Target: diphthine--ammonia ligase from the Terrabacteria group.

Target sequence: MKTPLWLSWSGGKDSSLALHALQQSEEFEVTGLLTTVTAVYERISMHGVRRELLDQQVEAIALPLIEVLIPQKSSNEVYAEAMRKAMLDAKSQGIQHIAFGDLFLEDVRDYRIENLNKVDMQAIFPIWGRDTTELAEEFIAQGFKTILVSVDAEQIDASFAGREFDGAMLNDLPESADPCGENGEFHTFVYDGPIFTQPIAVKKGEVVLREEHFYYCDLLPSDA

Starting binder sequence: DDDFFDDMFDSLLDFFFDMLSHFRGLGSNGFGDFLDFVSSGDNEAARRSLIALMRRLASAFNFPFMSDAELDEMIDYMRDYFRDHFGDFDQ

A model of the two together, with the target as the first chain:
């Protein structure tokens, strides 16, 4: 009998890779996708990727989406209480493990472990420590289809915004760039791959400059 | 939307303070850069490193995008808070 867990879901490359790795596990079964939403995020939920596309993504994965609302309250106690309540709800459903798609930021990993330990839960990091060059190549080889939806033009050229995450894109990256975007070079939206029952129908919209050096490629739903 | 942003600012500030305190125990370069900034005043290289670190942390925890100006304001607030509550100190 596999141990049920929830996976923290961002809709991008890392959480998609984490889900795929867990689906190959003999030990764990992902039974839900967990996302945290701040009040700011709710008011600007169309900032970057449109909420409709996130919903289609989750529907294609065919797992429940659990949204944890983080109030605008200004203290760590408020954040901790919201998380504690969400984790008590998880435990009432038999969930004792939360997985995250983190790769190598030890401080983030340790912070997540510490916070979950406070509520007697365990953190799982299915792609921790993977070489980012190998992981990027594996991601492509596994059939994931992905668009670069934001680009930091101070790190990589603005023309990367809207490109497919493929071998040509990787070959064009400067040597200073992490191929998985782990230094914030880019962010991704995954629209097809082995974790989906069907692809998400998207089309590219305008590429716009925001905040002097961040370029965003809008994605629009298209008819399926 | 001033009230909405002020509330989010305070929440993110508390989060960054907690993370910086955790990084101190691990000898993180981010915490060292912060201490250099607090100790030596307006160290521009340390400020840029902190902005990059704060942006990476915000992304890792699904916080909204923050502009360079917003992060500068947070760094100034954190610096002033540390100076007011801890005084002078060596790293």
């Amino acid at each position: 009998m596999k141990t049920p867990l929830w996976l923290s879901w961002s809709g991008g490359k890392d959480s998609s890779l984490a889900l795929h790795a867990l689906q190959q596990s003999e030990e764990f079964e992902v039974t839900g996708l967990l996302t945290t939403v701040t009040a700011v995020y709710e008011r600007i939920s169309m900032h970057g990727v449109r909420r409709e596309l996130l919903d289609q993504q989750v529907e294609a994965i065919a797992l429940p989406l659990i949204e944890v609302l983080i109030p605008q309250k200004s203290s760590n106690e408020v954040y901790a209480e919201a998380m504690r309540k969400a984790m008590l709800d998880a435990k009432s459903q038999g969930i004792q493990h939360i997985a995250f798609g983190d790769l190598f930021l030890e401080d983030v990993r340790d912070y997540r472990i510490e916070n979950l330990n406070k509520v007697d839960m365990q953190a799982i990091f299915p792609i921790w420590g993977r070489d980012t060059t190998e992981l990027a190549e594996e991601f492509i080889a596994q059939g994931f289809k992905t668009i670069l939806v934001s680009v930091d033009a101070e790190q990589i050229d603005a023309s990367f915004a809207g490109r497919e995450f493929d071998g040509a894109m990787l070959n064009d990256l400067p040597e200073s760039a992490d191929p998985c975007g782990e230094n914030g070079e880019f962010h991704t939206f995954v629209y097809d791959g082995p974790i989906f029952t069907q692809p998400i129908a998207v089309k590219k919209g305008e590429v716009v400059l925001r905040e002097e050096h961040f370029y965003y490629c809008d994605l629009l739903p298209s008819d399926a | 939307d001033d009230d909405f942003f002020d509330d989010m600012f305070d929440s993110l500030l508390d989060f960054f303070f907690d993370m910086l305190s955790h990084f101190r125990g691990l000898g993180s370069n981010g915490f060292g850069d912060f201490l250099d900034f607090v100790s030596s005043g307006d160290n521009e290289a340390a400020r840029r490193s902190l902005i990059a670190l704060m942006r990476r942390l915000a992304s890792a925890f699904n916080f909204p995008f923050m502009s360079d100006a917003e992060l500068d304001e947070m760094i100034d607030y954190m610096r002033d808070y540390f100076r007011d509550h801890f005084g002078d100190f060596d790293q």

All structures and binding effects here are computed rather than measured, so they may be mistaken.

## Round 1

Problem: What happens when the binder takes Gly30Ser in helix 2 and Phe65His in a loop?

Solution: The pair is expected to enhance affinity and becomes the running best. Ser30 hydrogen-bonds to target Asp107 through both backbone and side chain, replacing a bond from binder Ser28. His65 keeps the phenylalanine's contacts with target Glu211 and Phe214 and adds Met46. Either mutation could be responsible.

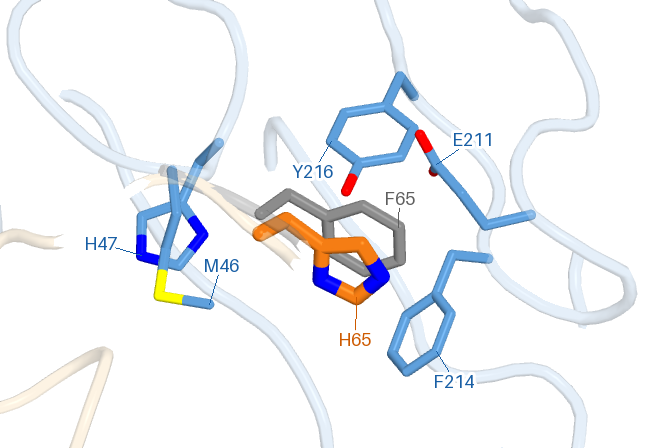
Phe65His beside target Met46, Glu211 and Phe214, with the old side chain gray, the new one orange and target residues blue. In every panel, a dashed line is a polar contact in that particular model; some don't hold up in repeat predictions, and the text doesn't count them.

## Round 2

Problem: How does Arg56Gln, in helix 3, compare with the running best?

Solution: Predicted affinity is about the same, so arginine stays. Glutamine loses contact with target Leu105 but still hydrogen-bonds to the backbone of Glu182, which suggests that a positive charge is dispensable here.

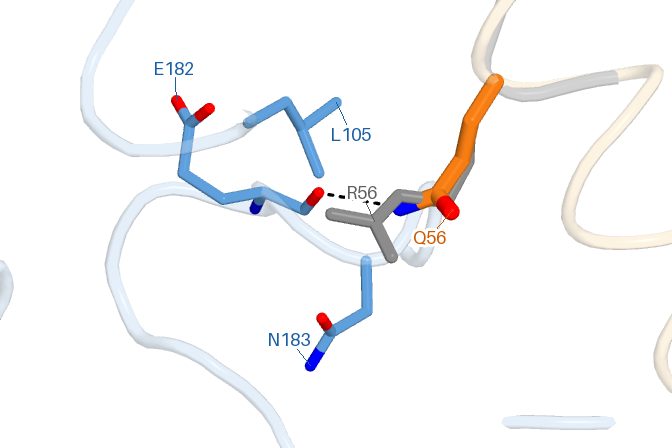
Arg56Gln with target Leu105, Glu182 and Asn183.

## Round 3

Problem: What do Asp3Glu in helix 1 and Arg48Ile in helix 3 do together?

Solution: The modelled interaction hardly changes, and neither is kept. Both acids at binder position 3 merely graze target Gln72. Isoleucine gives up the arginine's salt bridge to target Glu154, which apparently contributes little.

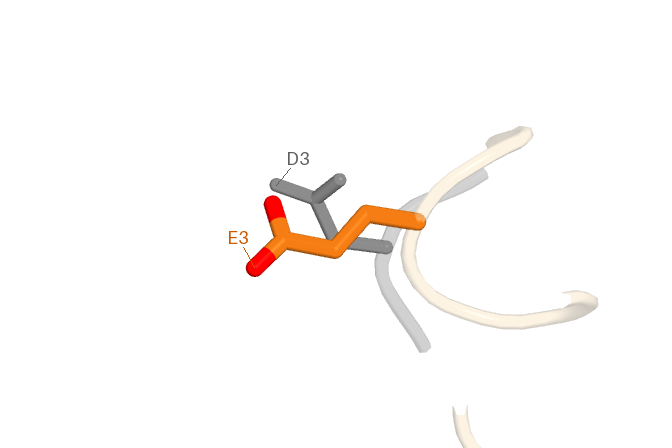
Asp3Glu, with no target residue close enough to draw.

## Round 4

Problem: What follows from combining Asp18Thr, Phe23Asp and Phe61Asp?

Solution: The variant is predicted to bind far more weakly, with no reliable placement on the target. In the running best, Asp18 hydrogen-bonds to target Asn76 and Tyr111, Phe23 rests against target Asp107, and Phe61 lies against target Val108, Tyr111 and Arg112. Trading rings for acids plausibly removes packing and invites repulsion from Asp107, though no single mutation can be blamed.

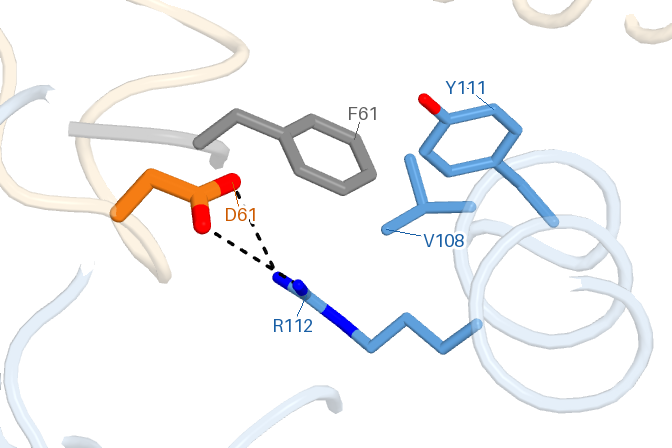
Phe61Asp with target Val108, Tyr111 and Arg112.

## Round 5

Problem: How does the binder respond to Asp7Glu, Pro64Ile and Asp68His?

Solution: These are expected to reduce affinity sharply, and the bound arrangement becomes uncertain. Originally, Asp7 touches target Gln72 and Lys73, Pro64 brushes target Met46, and Asp68 in helix 4 hydrogen-bonds to target His213. Losing that bond or the proline's loop rigidity could each matter.

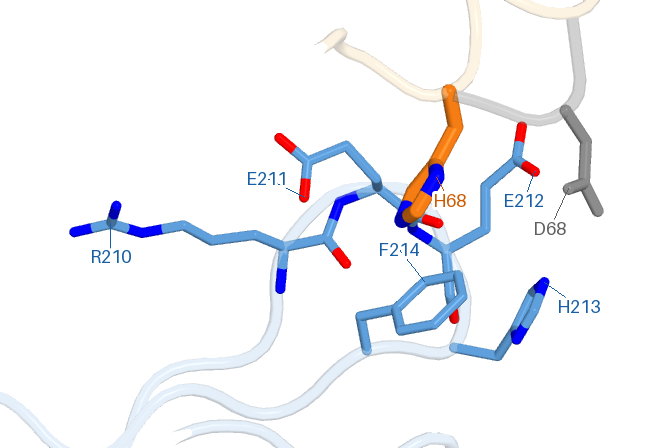
Asp68His near target Glu212 and His213, with the designs superimposed.

## Round 6

Problem: What is the effect of Arg56Lys, Phe61Tyr and Asp68Leu?

Solution: The modelled interaction gets much weaker, again without a trustworthy pose. Leucine cannot reproduce the hydrogen bond to target His213, and tyrosine's hydroxyl may fit poorly among target Val108, Tyr111 and Arg112. Binder position 56 tolerates glutamine, so lysine seems the least likely cause.

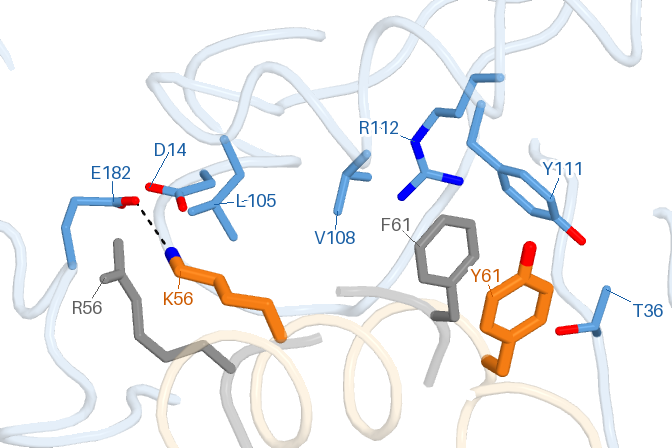
Phe61Tyr and Arg56Lys with target Leu105, Val108, Tyr111, Arg112 and Glu182.

## Round 7

Problem: What does Phe4Asp do near the start of helix 1?

Solution: Expected affinity holds roughly steady, and the running best stands. The ring lies against target Val40 and Gln72, whereas aspartate only skims Gln72. That packing may be peripheral, or offset by hydrogen bonds gained elsewhere.

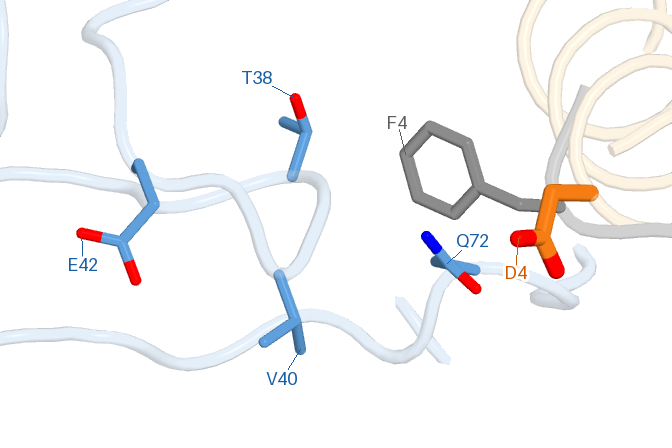
Phe4Asp with target Val40 and Gln72.

## Round 8

Problem: How does His22Phe, further along helix 1, fare?

Solution: It is predicted to bind about as tightly and is not adopted. Phenylalanine loses the histidine's hydrogen bond to target Glu114, but still covers Tyr111 and Glu114 and also reaches Asp110. Either ring seems to suit this stretch of target helix.

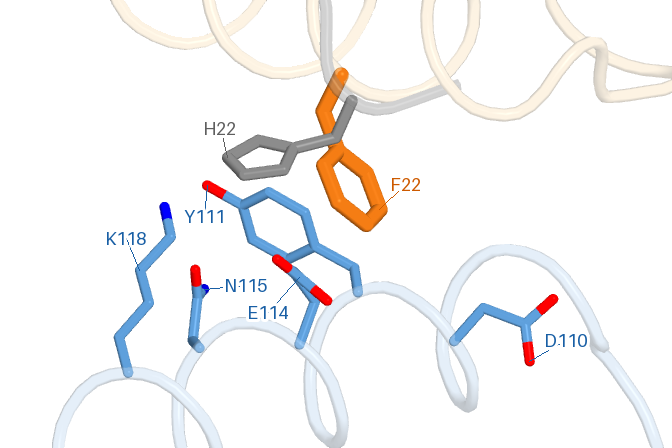
His22Phe with target Asp110, Tyr111 and Glu114.

## Round 9

Problem: What comes of Phe34Gln in helix 2?

Solution: The modelled interaction gets stronger, making this the running best. Neither side chain has lasting contact with the target, so the effect is presumably indirect. The backbone of binder Phe31 gains a hydrogen bond to target Asp107 while the side chain of binder Ser30 loses its own. Helix 2 may settle differently, but the contacts do not establish a cause.

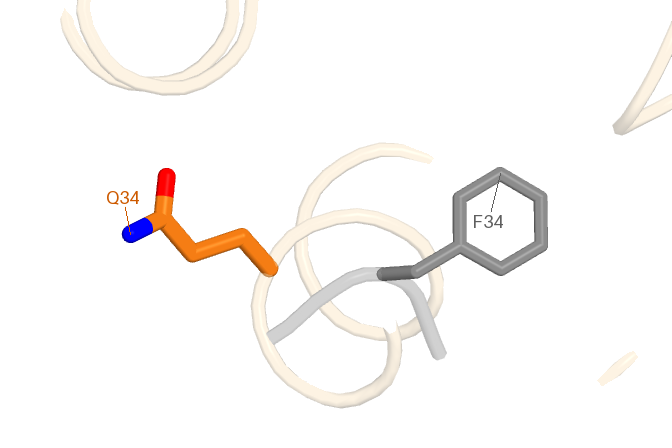
Phe34Gln with the designs superimposed and no target residue close enough to draw.

## Round 10

Problem: What if His22Phe is paired with Asp68Thr?

Solution: Together they are expected to reduce affinity greatly. Phe22 makes the same contacts as in round 8, where it was neutral, so suspicion falls on Thr68. It loses the hydrogen bond and close contact with target His213. Aspartate seems valuable here despite sitting near the like charges of target Glu154 and Glu212.

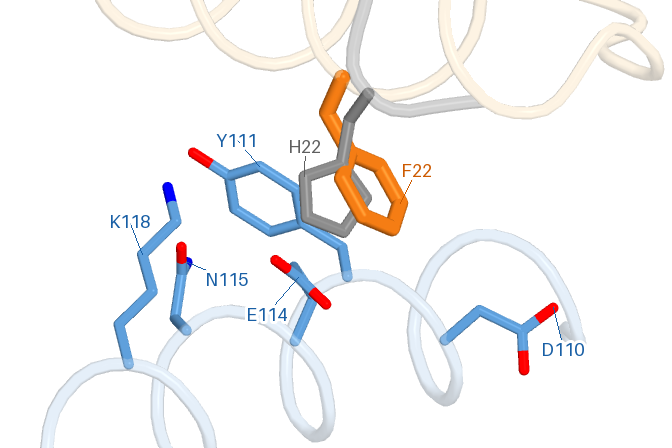
His22Phe with target Asp110, Tyr111 and Glu114.

## Round 11

Problem: What do Met8Arg in helix 1 and Leu53Tyr and Ser59Asn in helix 3 bring?

Solution: This variant is predicted to bind more tightly, and all three are carried forward. Each old side chain only brushed the target. Now Arg8 lies against target Tyr41, Asn59 meets target Met46, and Tyr53 contacts target Leu105 and Asp107, hydrogen-bonding to the latter. Greater reach may help, but the individual contributions are not separated.

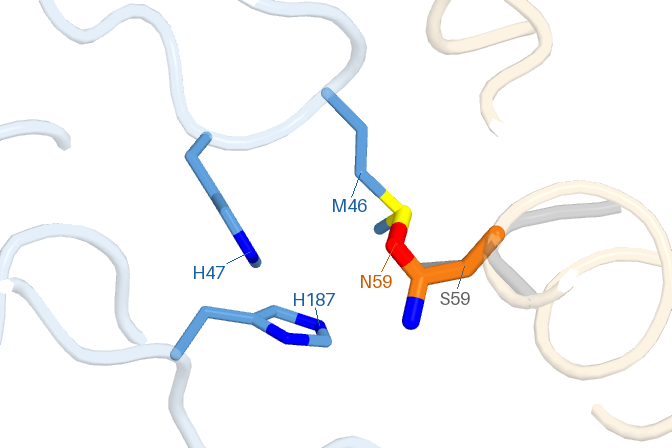
Ser59Asn with target Met46, His47 and His187.

## Round 12

Problem: How do Met19Phe in helix 1 and Gly41Ala in a binder loop affect the complex?

Solution: Predicted affinity falls steeply, and the binder shifts position. Phe19 adds target Asp107 to the methionine's contact with Tyr111, but binder Phe23 leaves Asp107 and binder Arg56 loses its bond to target Glu182. The rigid ring may crowd its neighbours. Alternatively, Ala41, which stays clear of the target, may strain a loop suited to glycine.

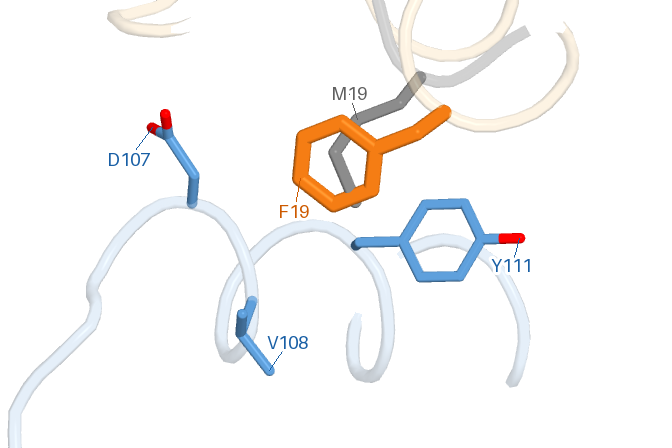
Met19Phe with target Asp107, Val108 and Tyr111.

## Round 13

Problem: What results from Asp1Ser, Asp18Asn and Asp90Phe?

Solution: The modelled interaction is essentially unchanged, so none is kept. Binder positions 1 and 90 make no steady contact. Asn18 hydrogen-bonds to target Asn76, whereas aspartate bonds to Tyr111, suggesting that a neutral polar group can serve too.

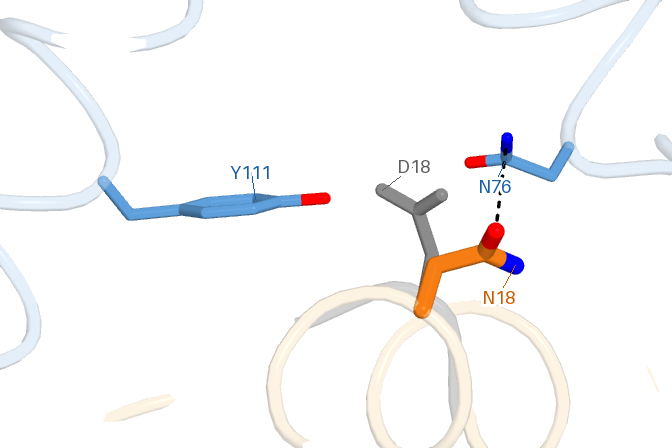
Asp18Asn with target Asn76 and Tyr111.

## Round 14

Problem: What does Tyr53Ala do on its own?

Solution: The binder is predicted to bind much more weakly. Alanine reaches neither target Leu105 nor Asp107, so both the packing and the hydrogen bond disappear. This supports a role for tyrosine in round 11. Since earlier designs manage with leucine, losing side-chain bulk may add to the cost.

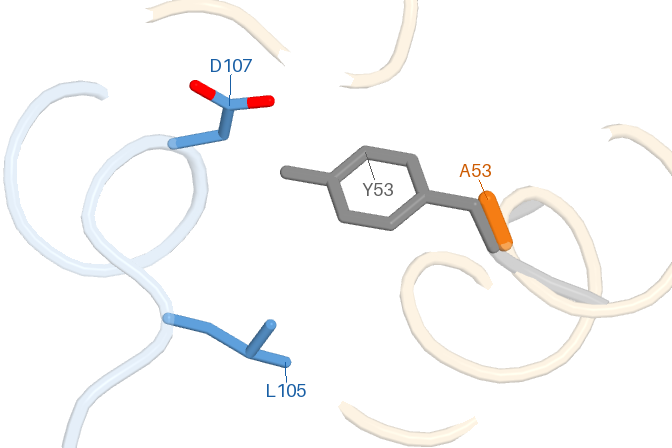
Tyr53Ala with target Leu105 and Asp107.

## Round 15

Problem: What about Phe4Glu, Arg56Gln and Met66Phe together?

Solution: Little change in affinity is expected, and the running best remains. Glu4 loses contact with target Gln72, while binder position 66 stays uninvolved. Gln56 keeps the Glu182 backbone bond and Asn183 contact on the target. Both Gln56 and binder Tyr53 come away from target Leu105, hinting that the tyrosine's grip on Asp107 matters more.

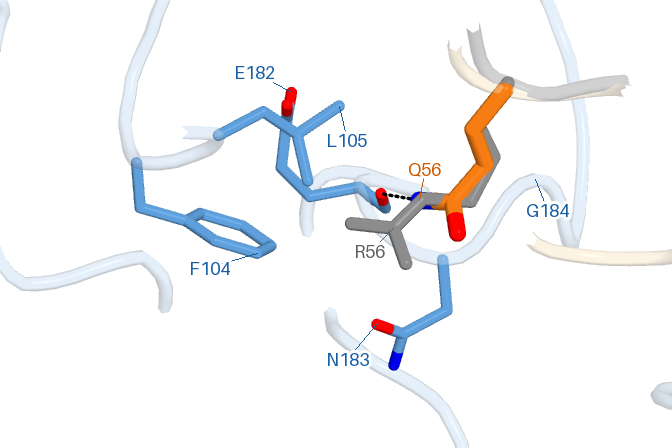
Arg56Gln with target Leu105, Glu182 and Asn183.

## Round 16

Problem: How does the design fare with Phe61Ile in helix 3 and Ser67Ala in the following loop?

Solution: The modelled interaction gets weaker. Although hydrophobic, isoleucine loses the ring's contacts with target Val108, Tyr111 and Arg112, probably because it is shorter and branched. Ala67 gains contact with target Glu212. Ile61 is thus the likelier cause, though it is not tested alone.

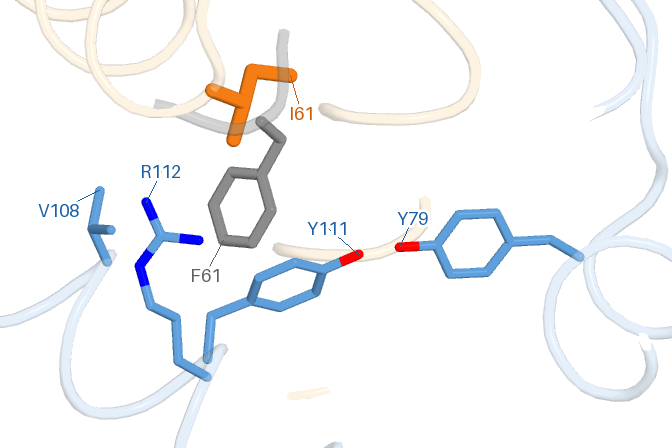
Phe61Ile with target Val108, Tyr111 and Arg112.

## Round 17

Problem: What happens with Phe15Tyr in helix 1 and Phe31Arg in helix 2?

Solution: A large drop in affinity is predicted. Tyr15 retains contact with target Tyr111 and adds Tyr79, but the backbones of binder residues 30 and 31 both lose their hydrogen bonds to target Asp107. Arginine may unseat helix 2, or the added hydroxyl may disturb helix 1.

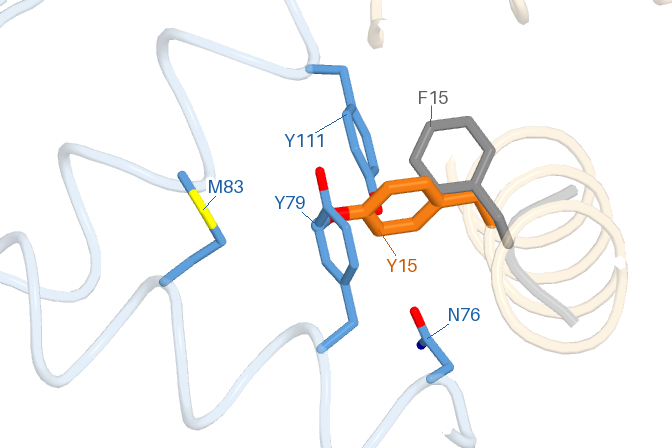
Phe15Tyr with target Asn76, Tyr79 and Tyr111.

## Round 18

Problem: What do Asp6Gln, Ser40Asn and Asp90Phe change?

Solution: Predicted binding stays much as it is, and none is adopted. That fits their locations, since none of these binder positions holds a contact with the target before or after.

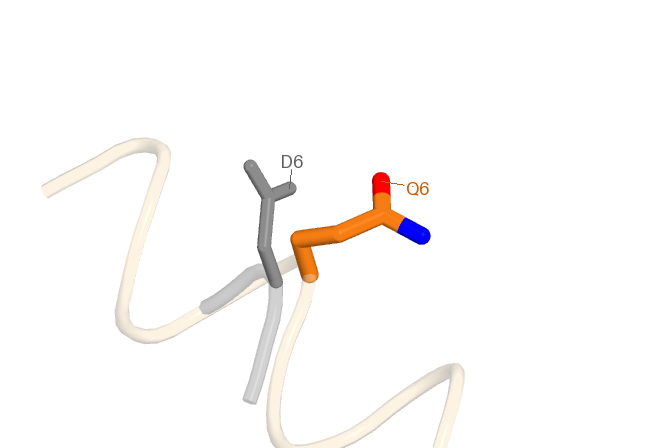
Asp6Gln, with no target residue close enough to draw.

## What the predictions favor

The best design overall comes from round 11 and carries Met8Arg, Gly30Ser, Phe34Gln, Leu53Tyr, Ser59Asn and Phe65His. It is predicted to bind far more tightly than the start, with a confidently modelled interface.

Final sequence: DDDFFDDRFDSLLDFFFDMLSHFRGLGSNSFGDQLDFVSSGDNEAARRSLIAYMRRLANAFNFPHMSDAELDEMIDYMRDYFRDHFGDFDQ

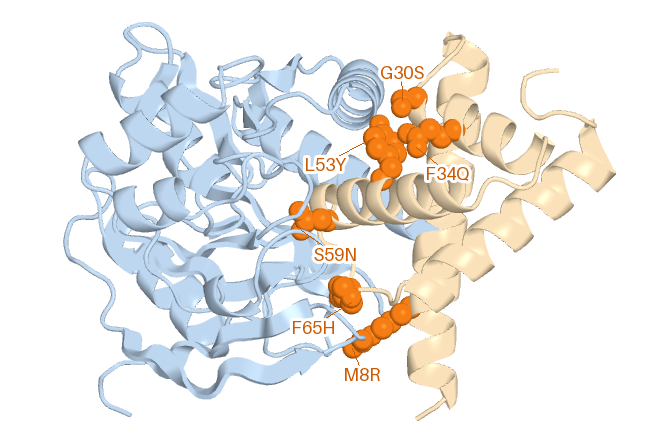
The final complex, with the target pale blue, the binder pale orange and side chains that differ from the start as orange spheres.

The predictions favor covering the target helix around Val108 and Tyr111 with nonpolar side chains: the binder's Phe15, flexible Met19, Phe23 and Phe61. Beside these, target Asp107 calls for hydrogen-bond donors, supplied by binder Tyr53 and the backbone at positions 30 and 31. Tyr53 has the clearest individual support.

Across the interface, the models favor binder Asp68 bonding to target His213, with binder His65 against target Glu211 and Phe214. Binder position 56 accepts arginine or glutamine to reach the target's Glu182 backbone, position 18 takes aspartate or asparagine, and position 22 takes histidine or phenylalanine. Glutamine is preferred to phenylalanine at 34, apparently indirectly, while position 4 and the chain ends look permissive.

Above all, the predictions argue against shrinking Tyr53 to alanine. They also discourage replacing Phe61 or Asp68, enlarging Phe15 or Met19, and putting a charge at binder position 23 or 31, although these warnings rest on mutations made in combination.